# Designing a nanobody against the ferric-uptake regulator

An isoleucine flanked by a glutamate and a cysteine marked this site on the ferric-uptake regulator, placing a hydrophobic side chain directly beside a charged one in a short loop.

Target sequence: MKFSKQRELILNAVRDNTVHPTADYIYDYLKKDNPNLSLGTVYRNLSQLVNHGFIQKVSIPGFPDRFDGNISEHNHMTCEICGNIQDIQCDTLRNIPSVISDELGLEITSCNVILQGICKNCKNKKM

Starting nanobody: QVQLVESGGALVQPGGSLRLSCAASGFTSPIGVARWYRQAPGKEREWVAGIHIEREIASYEDSVEGRFTISRDDARNTVYLQMNSLKPEDTAVYYCAARFVGDISENGFYWGQGTQVTVSS

Predicted starting complex, target first:
């Protein structure tokens, strides 16, 4: 994939923002220094970056899609109470594909685990 | 089909109170988790309050804590938001979202169409 200047700007904006930005957030973030940038251009480049594996798309039901510049295998927990998403990195989850592949004689090439629970902030606010 | 319908939105004076309702119909299991969101004109939708009914945990966005209370009926088919000490900045369309017990799907939350709350200054 060859990068235009605009595509590189959009990719860097996603990678520099650990809060899993929306397309609108990326547009607002870049528009100040790039007045000719359109929201449509941002959407198209985000789609192409997802399709080519440079970023991943994180979908929240009822909300705009978010984008994550960390393409290493990791999982997310969605808080059932507030809806916030956090990255979960633990060896147990990371090793699921290899453990199952070894046990069953398979070659698992991808794994996506979405965890649902209660985040620390909501749990501590009980009462 | 499963539907959520909000009601109770109205025009109120600052300092007033409202109770919003979110009634579920067409479901096969009770509500397990419910959330209230709000969206003011020109702003993104924001989370206001949520409840995990079985765990008996409720949480609130900082600006409404102490003023708003989320609750539910005994049959778990209606969720409420009691809003006290209302301020002009609480003016928004309020949306209810719920996930029913046993639903493990990625798109497990159902959404209502919203009810308008207006707090006049």
């Amino acid at each position: 994939m060859k990068f235009s200047k605009q595509r590189e700007l959009i990719l860097n904006a996603v990678r520099d923002n650990t809060v899993h930005p929306t397309a609108d957030y990326i547009y607002d973030y870049l528009k100040k220094d790039n007045p000719n940038l359109s929201l449509g251009t941002v959407y198209r480049n985000l789609s192409q970056l997802v399709n080519h594996g440079f970023i991943q798309k994180v979908s929240i039901p009822g909300f705009p899609d978010r984008f994550d510049g960390n393409i290493s295998e990791h999982n997310h927990m969605t808080c059932e109470i507030c809806g916030n998403i956090q990255d979960i990195q633990c060896d147990t989850l990371r090793n699921i594909p290899s453990v199952i592949s070894d046990e069953l004689g398979l070659e698992i090439t991808s794994c996506n685990v979405i965890l649902q629970g209660i985040c620390k902030n909501c749990k501590n606010k009980k009462m | 089909q499963v539907q959520l319908v909000e009601s109770g939105g109205a025009l109120v004076q600052p300092g007033g109170s409202l109770r919003l309702s979110c009634a579920a119909s067409g479901f096969t299991s009770p509500i397990g988790v419910a959330r209230w969101y709000r969206q003011a004109p020109g702003k993104e939708r924001e989370w206001v309050a949520g409840i995990h009914i079985e765990r008996e945990i409720a949480s609130y966005e900082d600006s409404v804590e102490g003023r708003f209370t989320i609750s539910r009926d005994d049959a778990r088919n209606t969720v409420y938001l009691q809003m006290n000490s209302l301020k002009p900045e609480d003016t928004a369309v309020y949306y209810c979202a719920a996930r029913f017990v046993g639903d493990i799907s990625e798109n497990g939350f159902y959404w209502g169409q919203g009810t308008q709350v207006t707090v006049s200054s």

All structures and binding effects described here were computed, and none was measured. Residues were numbered sequentially along each chain, without an antibody numbering scheme. Every mutation was in the nanobody, and each variant was built from, and compared with, the best design up to that point, called the working design.

## The binder's three CDR loops

The first variant changed N to G at position 107, in CDR3. The starting nanobody could not be placed reliably on the target, so none of its residues had assignable contacts. Predicted binding was essentially unchanged, and the mutation was not kept. Removing this side chain did not by itself define a binding mode.

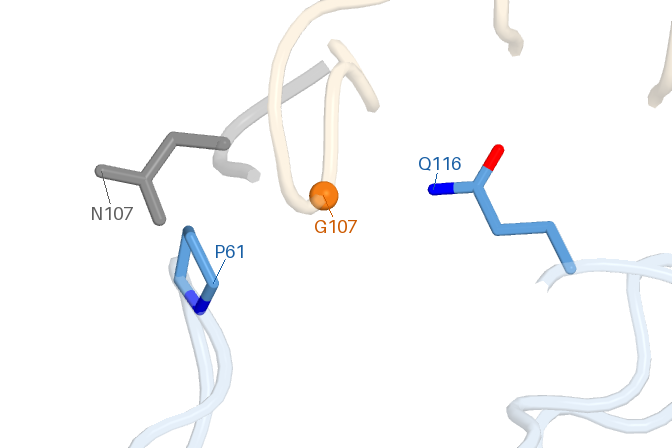
N to G at position 107 near target P61 and Q116, with the old side chain in gray, the new one in orange and target residues in blue. Only one of the repeated predictions is pictured each time, with dashes for its possible hydrogen bonds; a bond that most other predictions lack is treated as absent in the text.

The next variant spanned all three loops: R to L at position 35 in CDR1, S to Q at position 59 in CDR2, and R to Q at position 99 and N to V at position 107 in CDR3. It underperformed in silico and was dropped. Two positive charges were gone, but with the placement still uncertain, no contact could explain the result.

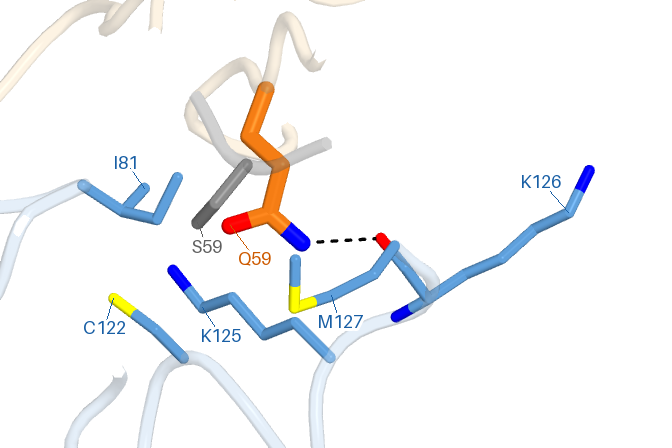
S to Q at position 59, with target I81, C122, K125, K126 and M127.

A single CDR2 mutation, R to S at position 55, exchanged a long, charged side chain for a small, polar one. The modelled interaction stayed about as strong, and its geometry remained unresolved. The working design retained R55.

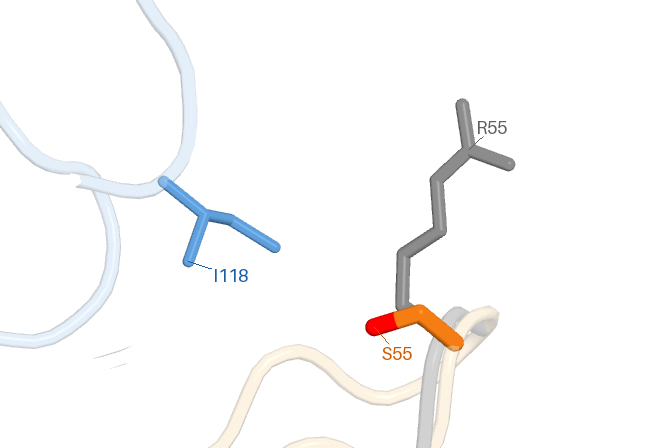
R to S at position 55, beside target I118.

Another variant combined I to F at position 57 in CDR2 with three CDR3 mutations: R to L at position 99, N to L at position 107 and F to V at position 109. It was a poorer predicted binder and was set aside. Trading polar CDR3 residues for leucines had produced no dependable interface in this combination.

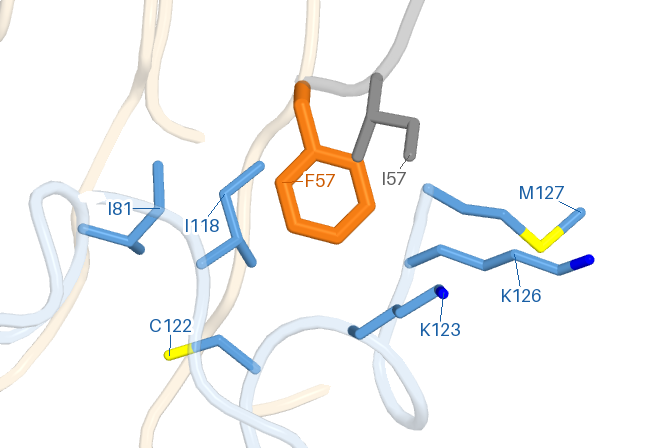
I to F at position 57, with target I81, I118, C122, K123, K126 and M127.

Three CDR2 mutations, G to S at position 50, H to P at position 52 and S to D at position 59, came with R to G at position 99 in CDR3. Together they were predicted to destabilize the complex, and none was kept. Proline and glycine substitutions can alter loop shape, but there was no trustworthy structure in which to check this.

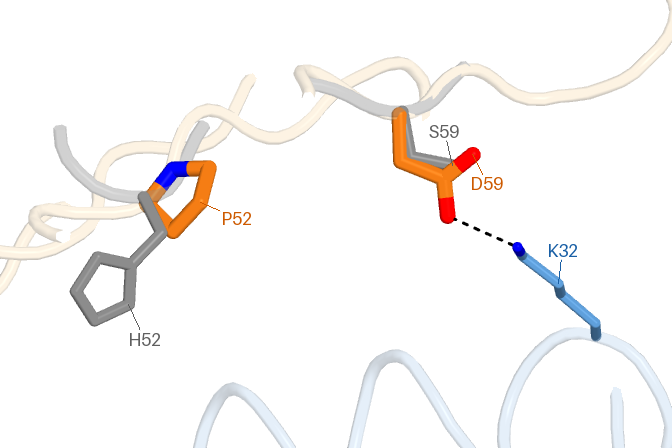
H to P at position 52 and S to D at position 59 near target K32, with the old binder laid onto the new pose.

R to L at position 35 returned, now with I to L at position 51 and S to K at position 59 in CDR2, and N to D at position 107. The modelled interaction got weaker, leaving the working design as it was. The nanobody's orientation was again uncertain, and no single mutation could be blamed.

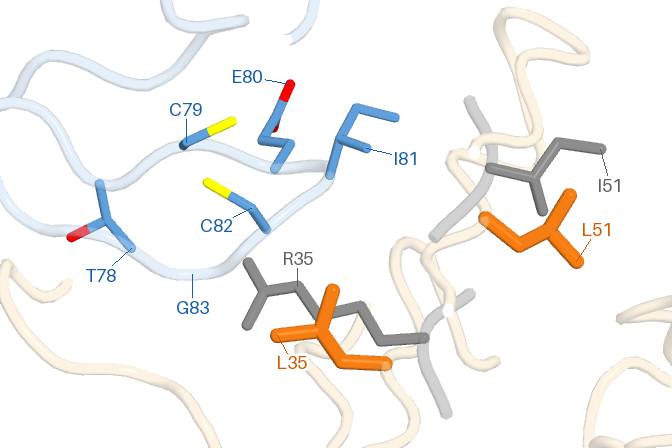
R to L at position 35 and I to L at position 51, with the target stretch from T78 to G83.

Two aliphatic residues changed next: V to A at position 33 in CDR1 and I to L at position 57 in CDR2. The pair outperformed the starting nanobody in silico and became the working design. A defined interface appeared, with binder A33 against target E80 and binder L57 among target I81, I118, K123 and K126. Leucine branches farther from the backbone than isoleucine and may have better fitted this patch of isoleucines and lysine hydrocarbon stems. Neither mutation was tested alone, however.

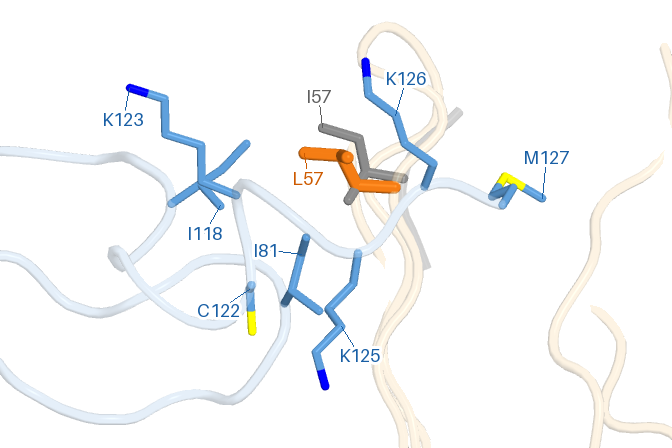
I to L at position 57, with target I81, I118, C122, K123, K125, K126 and M127.

## CDR3 and the target strand around Q116

Four consecutive CDR3 residues were replaced: I to T at position 104, S to R at position 105, E to L at position 106 and N to G at position 107. Binder I104 had grazed target I114 and Q116, and S105 had grazed Q116. Binder E106 had rested on I114, while N107 had no consistent partner.

The variant was a better predicted binder, and all four mutations were carried forward. Binder L106 lay against target I60, P61, I114 and Q116, and G107 formed a backbone hydrogen bond to Q116. Binder R105 only brushed Q116, and T104 made no lasting contact. Elsewhere, binder E44 gained a hydrogen bond to target T22, while binder D103 lost its backbone bond to Q116. Leucine probably suited this largely nonpolar patch better than a carboxylate did, although its contribution was not isolated.

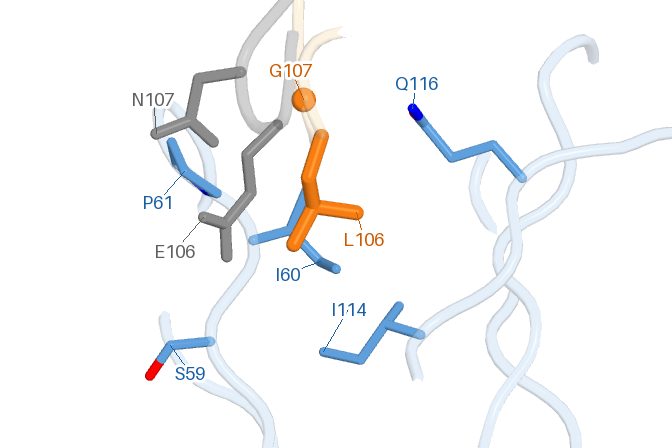
E to L at position 106 and N to G at position 107 near target S59, I60, P61, I114 and Q116, with the old binder laid onto the new pose.

The following variant carried E to R at position 54 in CDR2, plus R to G at position 105, L to E at position 106 and G to N at position 107. Binder E54 had no regular partner, whereas the other three all reached target Q116, with L106 also covering I60, P61 and I114. The modelled interaction got much weaker, and the variant was rejected. The nanobody no longer had a reliable placement. Restoring a charge beside the nonpolar patch was one plausible cause among the four mutations.

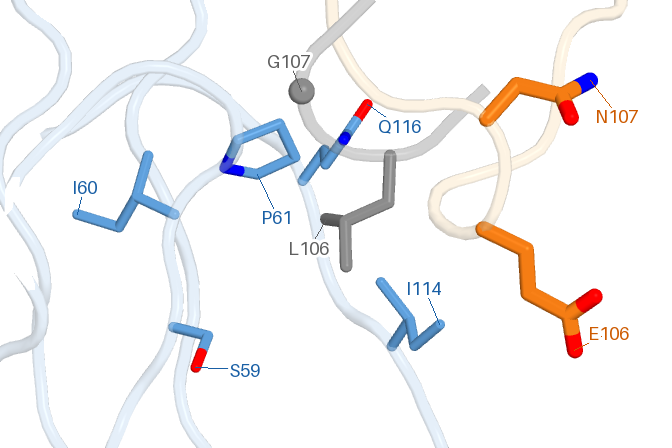
L to E at position 106 and G to N at position 107, with target S59, I60, P61, I114 and Q116.

## CDR2, its neighbouring loops and the target's C-terminal end

L to Y at position 57 put an aromatic ring where leucine had met target I81, I118, K123 and K126. This variant underperformed by a wide margin in silico, so L57 stayed. Tyrosine touched the same four residues. Binder E65 gained a salt bridge to target K125 and binder R99 met target E80, but binder E44 lost its bond to target T22 and binder W111 left target F63. These mixed changes did not explain so large a drop, though the bulkier ring may have shifted how the whole nanobody sat.

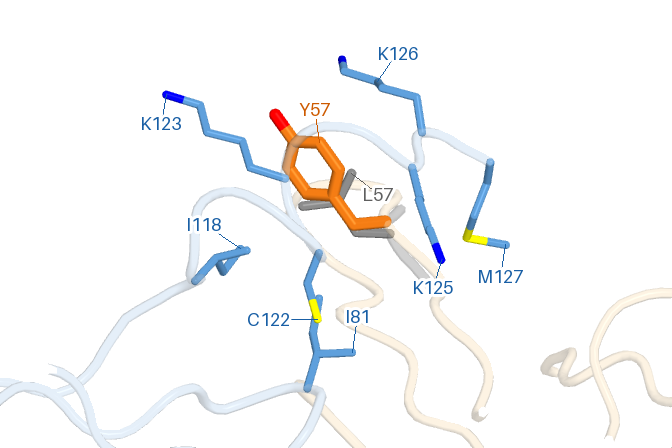
L to Y at position 57, with target I81, I118, C122, K123, K125, K126 and M127.

E to R at position 56 was paired with G to Y at position 107. Binder E56 had leaned on target M127 and shared a backbone hydrogen bond with it, and G107 had its backbone bond to target Q116. The pair was predicted to destabilize the complex and was not adopted. Binder R56 kept only the backbone bond, and binder S59 gained contact with target K125. Binder Y107 lacked the Q116 bond and spread over target I60, P61, I114 and Q116, while L106 lost I60 and P61. The tyrosine seemed to compete with its neighbour for the same surface.

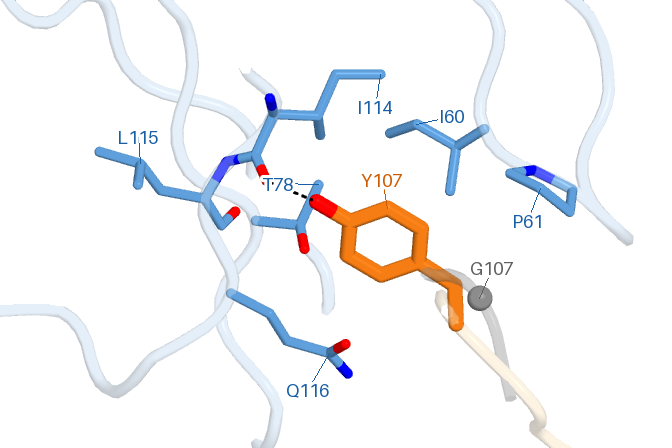
G to Y at position 107, with target I60, P61, T78, I114, L115 and Q116.

A to I at position 33 enlarged a CDR1 residue that by then only skimmed target E80. The modelled interaction got stronger, and I33 entered the working design. Isoleucine made fuller contact with E80, while binder H52 lost both its hydrogen bond and its packing there. Binder S59 came against target K125, binder E65 formed a salt bridge with that lysine, and binder T104 gained a backbone hydrogen bond to target Q116. The larger side chain probably filled space along the glutamate's methylene groups and adjusted the wider fit.

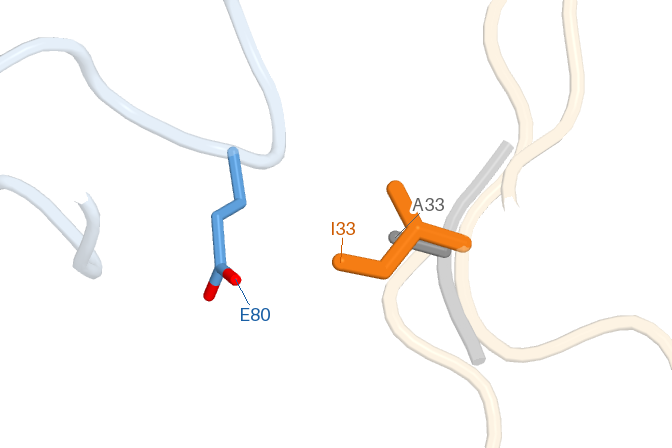
A to I at position 33, beside target E80.

Next came G to D at position 50 in CDR2 and F to A at position 109 in CDR3. Binder G50 had made slight contact with target I81, and F109 had rested against target F63. The result was a far poorer predicted binder and was discarded. No well-defined complex remained. Crowding a charge against I81, removing an aromatic partner for F63, or both could have been responsible.

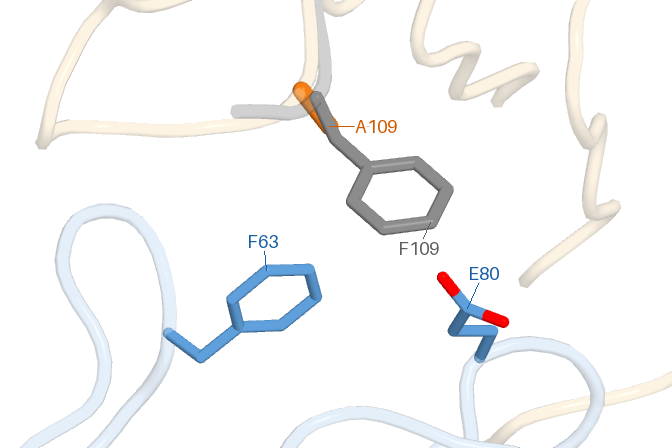
F to A at position 109 near target F63 and E80, with the variant laid onto the earlier design's pose.

Within CDR2, I to V at position 51 accompanied L to R at position 57. Binder I51 had touched target M127, and L57 still sat among target I81, I118, K123 and K126. The mutations were predicted to destabilize the complex severely, and neither was kept. The binding mode became uncertain again. A positive charge between hydrophobic residues and lysines was a likely cause, although shortening residue 51 may have contributed.

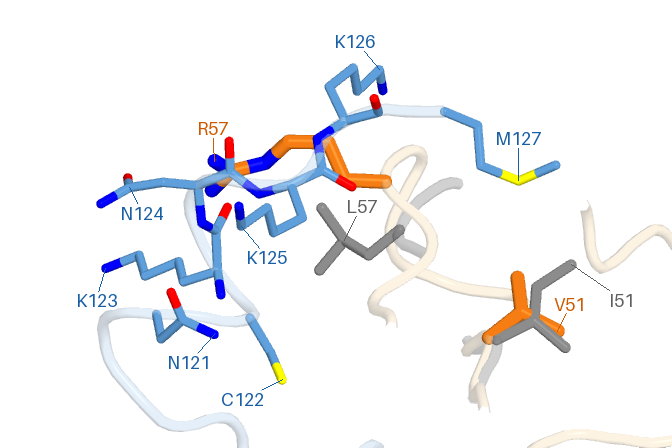
L to R at position 57 and I to V at position 51 near target N121 through M127, with the variant laid onto the earlier design's pose.

S to D at position 59 placed an acid where the binder's serine had met target C122 and K125. The variant underperformed in silico, so serine was retained. Aspartate preserved both contacts and added a hydrogen bond to target N121, and binder E44 gained contact with target Y25. These gains did not account for the outcome. The cost of partly burying a carboxylate may have outweighed them.

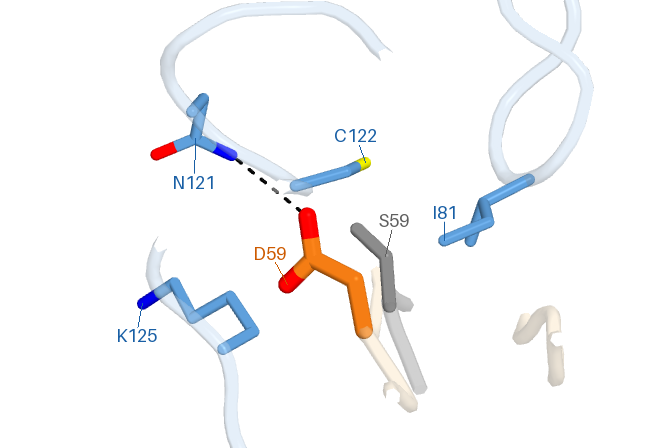
S to D at position 59, with target I81, N121, C122 and K125.

## The target loops around I81 and P61

R to M at position 35 was combined with E to W at position 56. Binder R35 had hydrogen-bonded to the backbone of target C79 and E80 while lying against I81, and E56 had its backbone bond to target M127. The modelled interaction got far weaker, and the working design was unchanged. Binder M35 touched target F63 and I81, W56 kept the backbone bond, and binder F109 reached target E80. However, the arginine's hydrogen bonds vanished, as did the contacts of binder S59 and E65 with the target's C-terminal end. Methionine's inability to donate side-chain hydrogen bonds probably mattered, but its effect could not be separated from the tryptophan's.

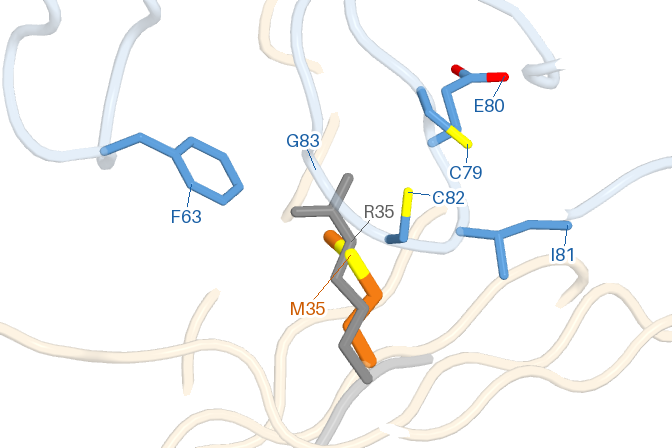
R to M at position 35, with target F63 and C79 through G83.

I to L at position 33 moved the branch point of the side chain resting on target E80. The variant performed about equally in silico, and I33 remained. Leucine made the same contact, suggesting that aliphatic bulk mattered more here than exact shape.

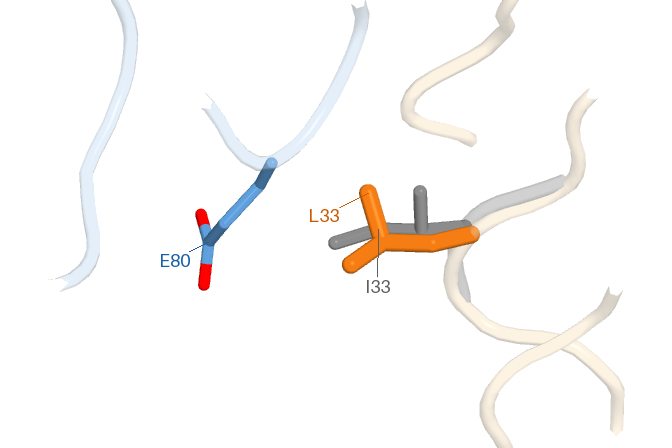
I to L at position 33, beside target E80.

L to P at position 106 altered the CDR3 residue that covered target I60, P61, I114 and Q116. This was a much poorer predicted binder, and leucine stayed. Proline reached only I114. Its compact ring probably could not span the patch, and it may also have constrained the loop's backbone.

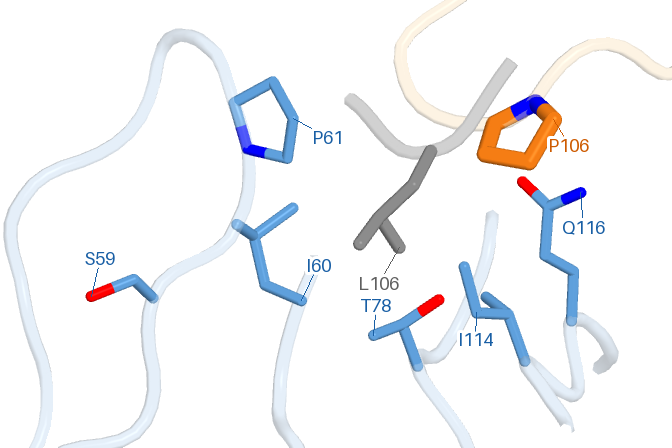
L to P at position 106, with target S59, I60, P61, T78, I114 and Q116.

## The interface as a whole

The best design overall was the one formed when I33 was added. It differed from the starting nanobody by I33, L57, T104, R105, L106 and G107, and far outperformed it in silico. Its interface was predicted with moderate confidence.

Final nanobody: QVQLVESGGALVQPGGSLRLSCAASGFTSPIGIARWYRQAPGKEREWVAGIHIERELASYEDSVEGRFTISRDDARNTVYLQMNSLKPEDTAVYYCAARFVGDTRLGGFYWGQGTQVTVSS

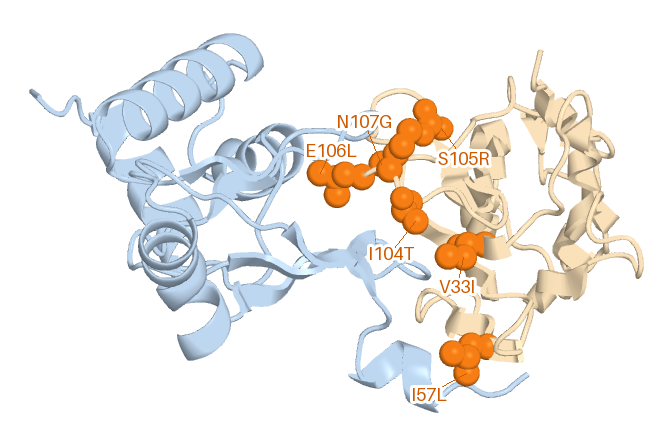
The whole final complex, with the target in pale blue, the binder in pale orange and the side chains that differ from the start as orange spheres.

The predictions favored a leucine on each of two hydrophobic patches: binder L57 among target I81, I118, K123 and K126, and binder L106 across target I60, P61, I114 and Q116. At the target's E80 loop, they favored isoleucine or leucine over alanine at binder position 33. Binder position 59 did better with a small, neutral serine than with aspartate. Single mutations supported each of these preferences.

Evidence from combined mutations was less direct. It pointed to keeping binder R35 as a hydrogen-bond donor to the target backbone, an aromatic F109 against target F63, and glycines at binder positions 50 and 107. The modelled interface also included binder residues that were never varied: Y37 and W111 on target F63, W47 on target I81 and C82, E44 bonded to target T22, and A58 and E65 holding target K125 by a backbone bond and a salt bridge.

The predictions disfavored tyrosine at binder position 57, proline at 106 and aspartate at 59. Less conclusively, they argued against charges at 50, 57 or 106, a bulky ring at 107, and removing the arginine at 35.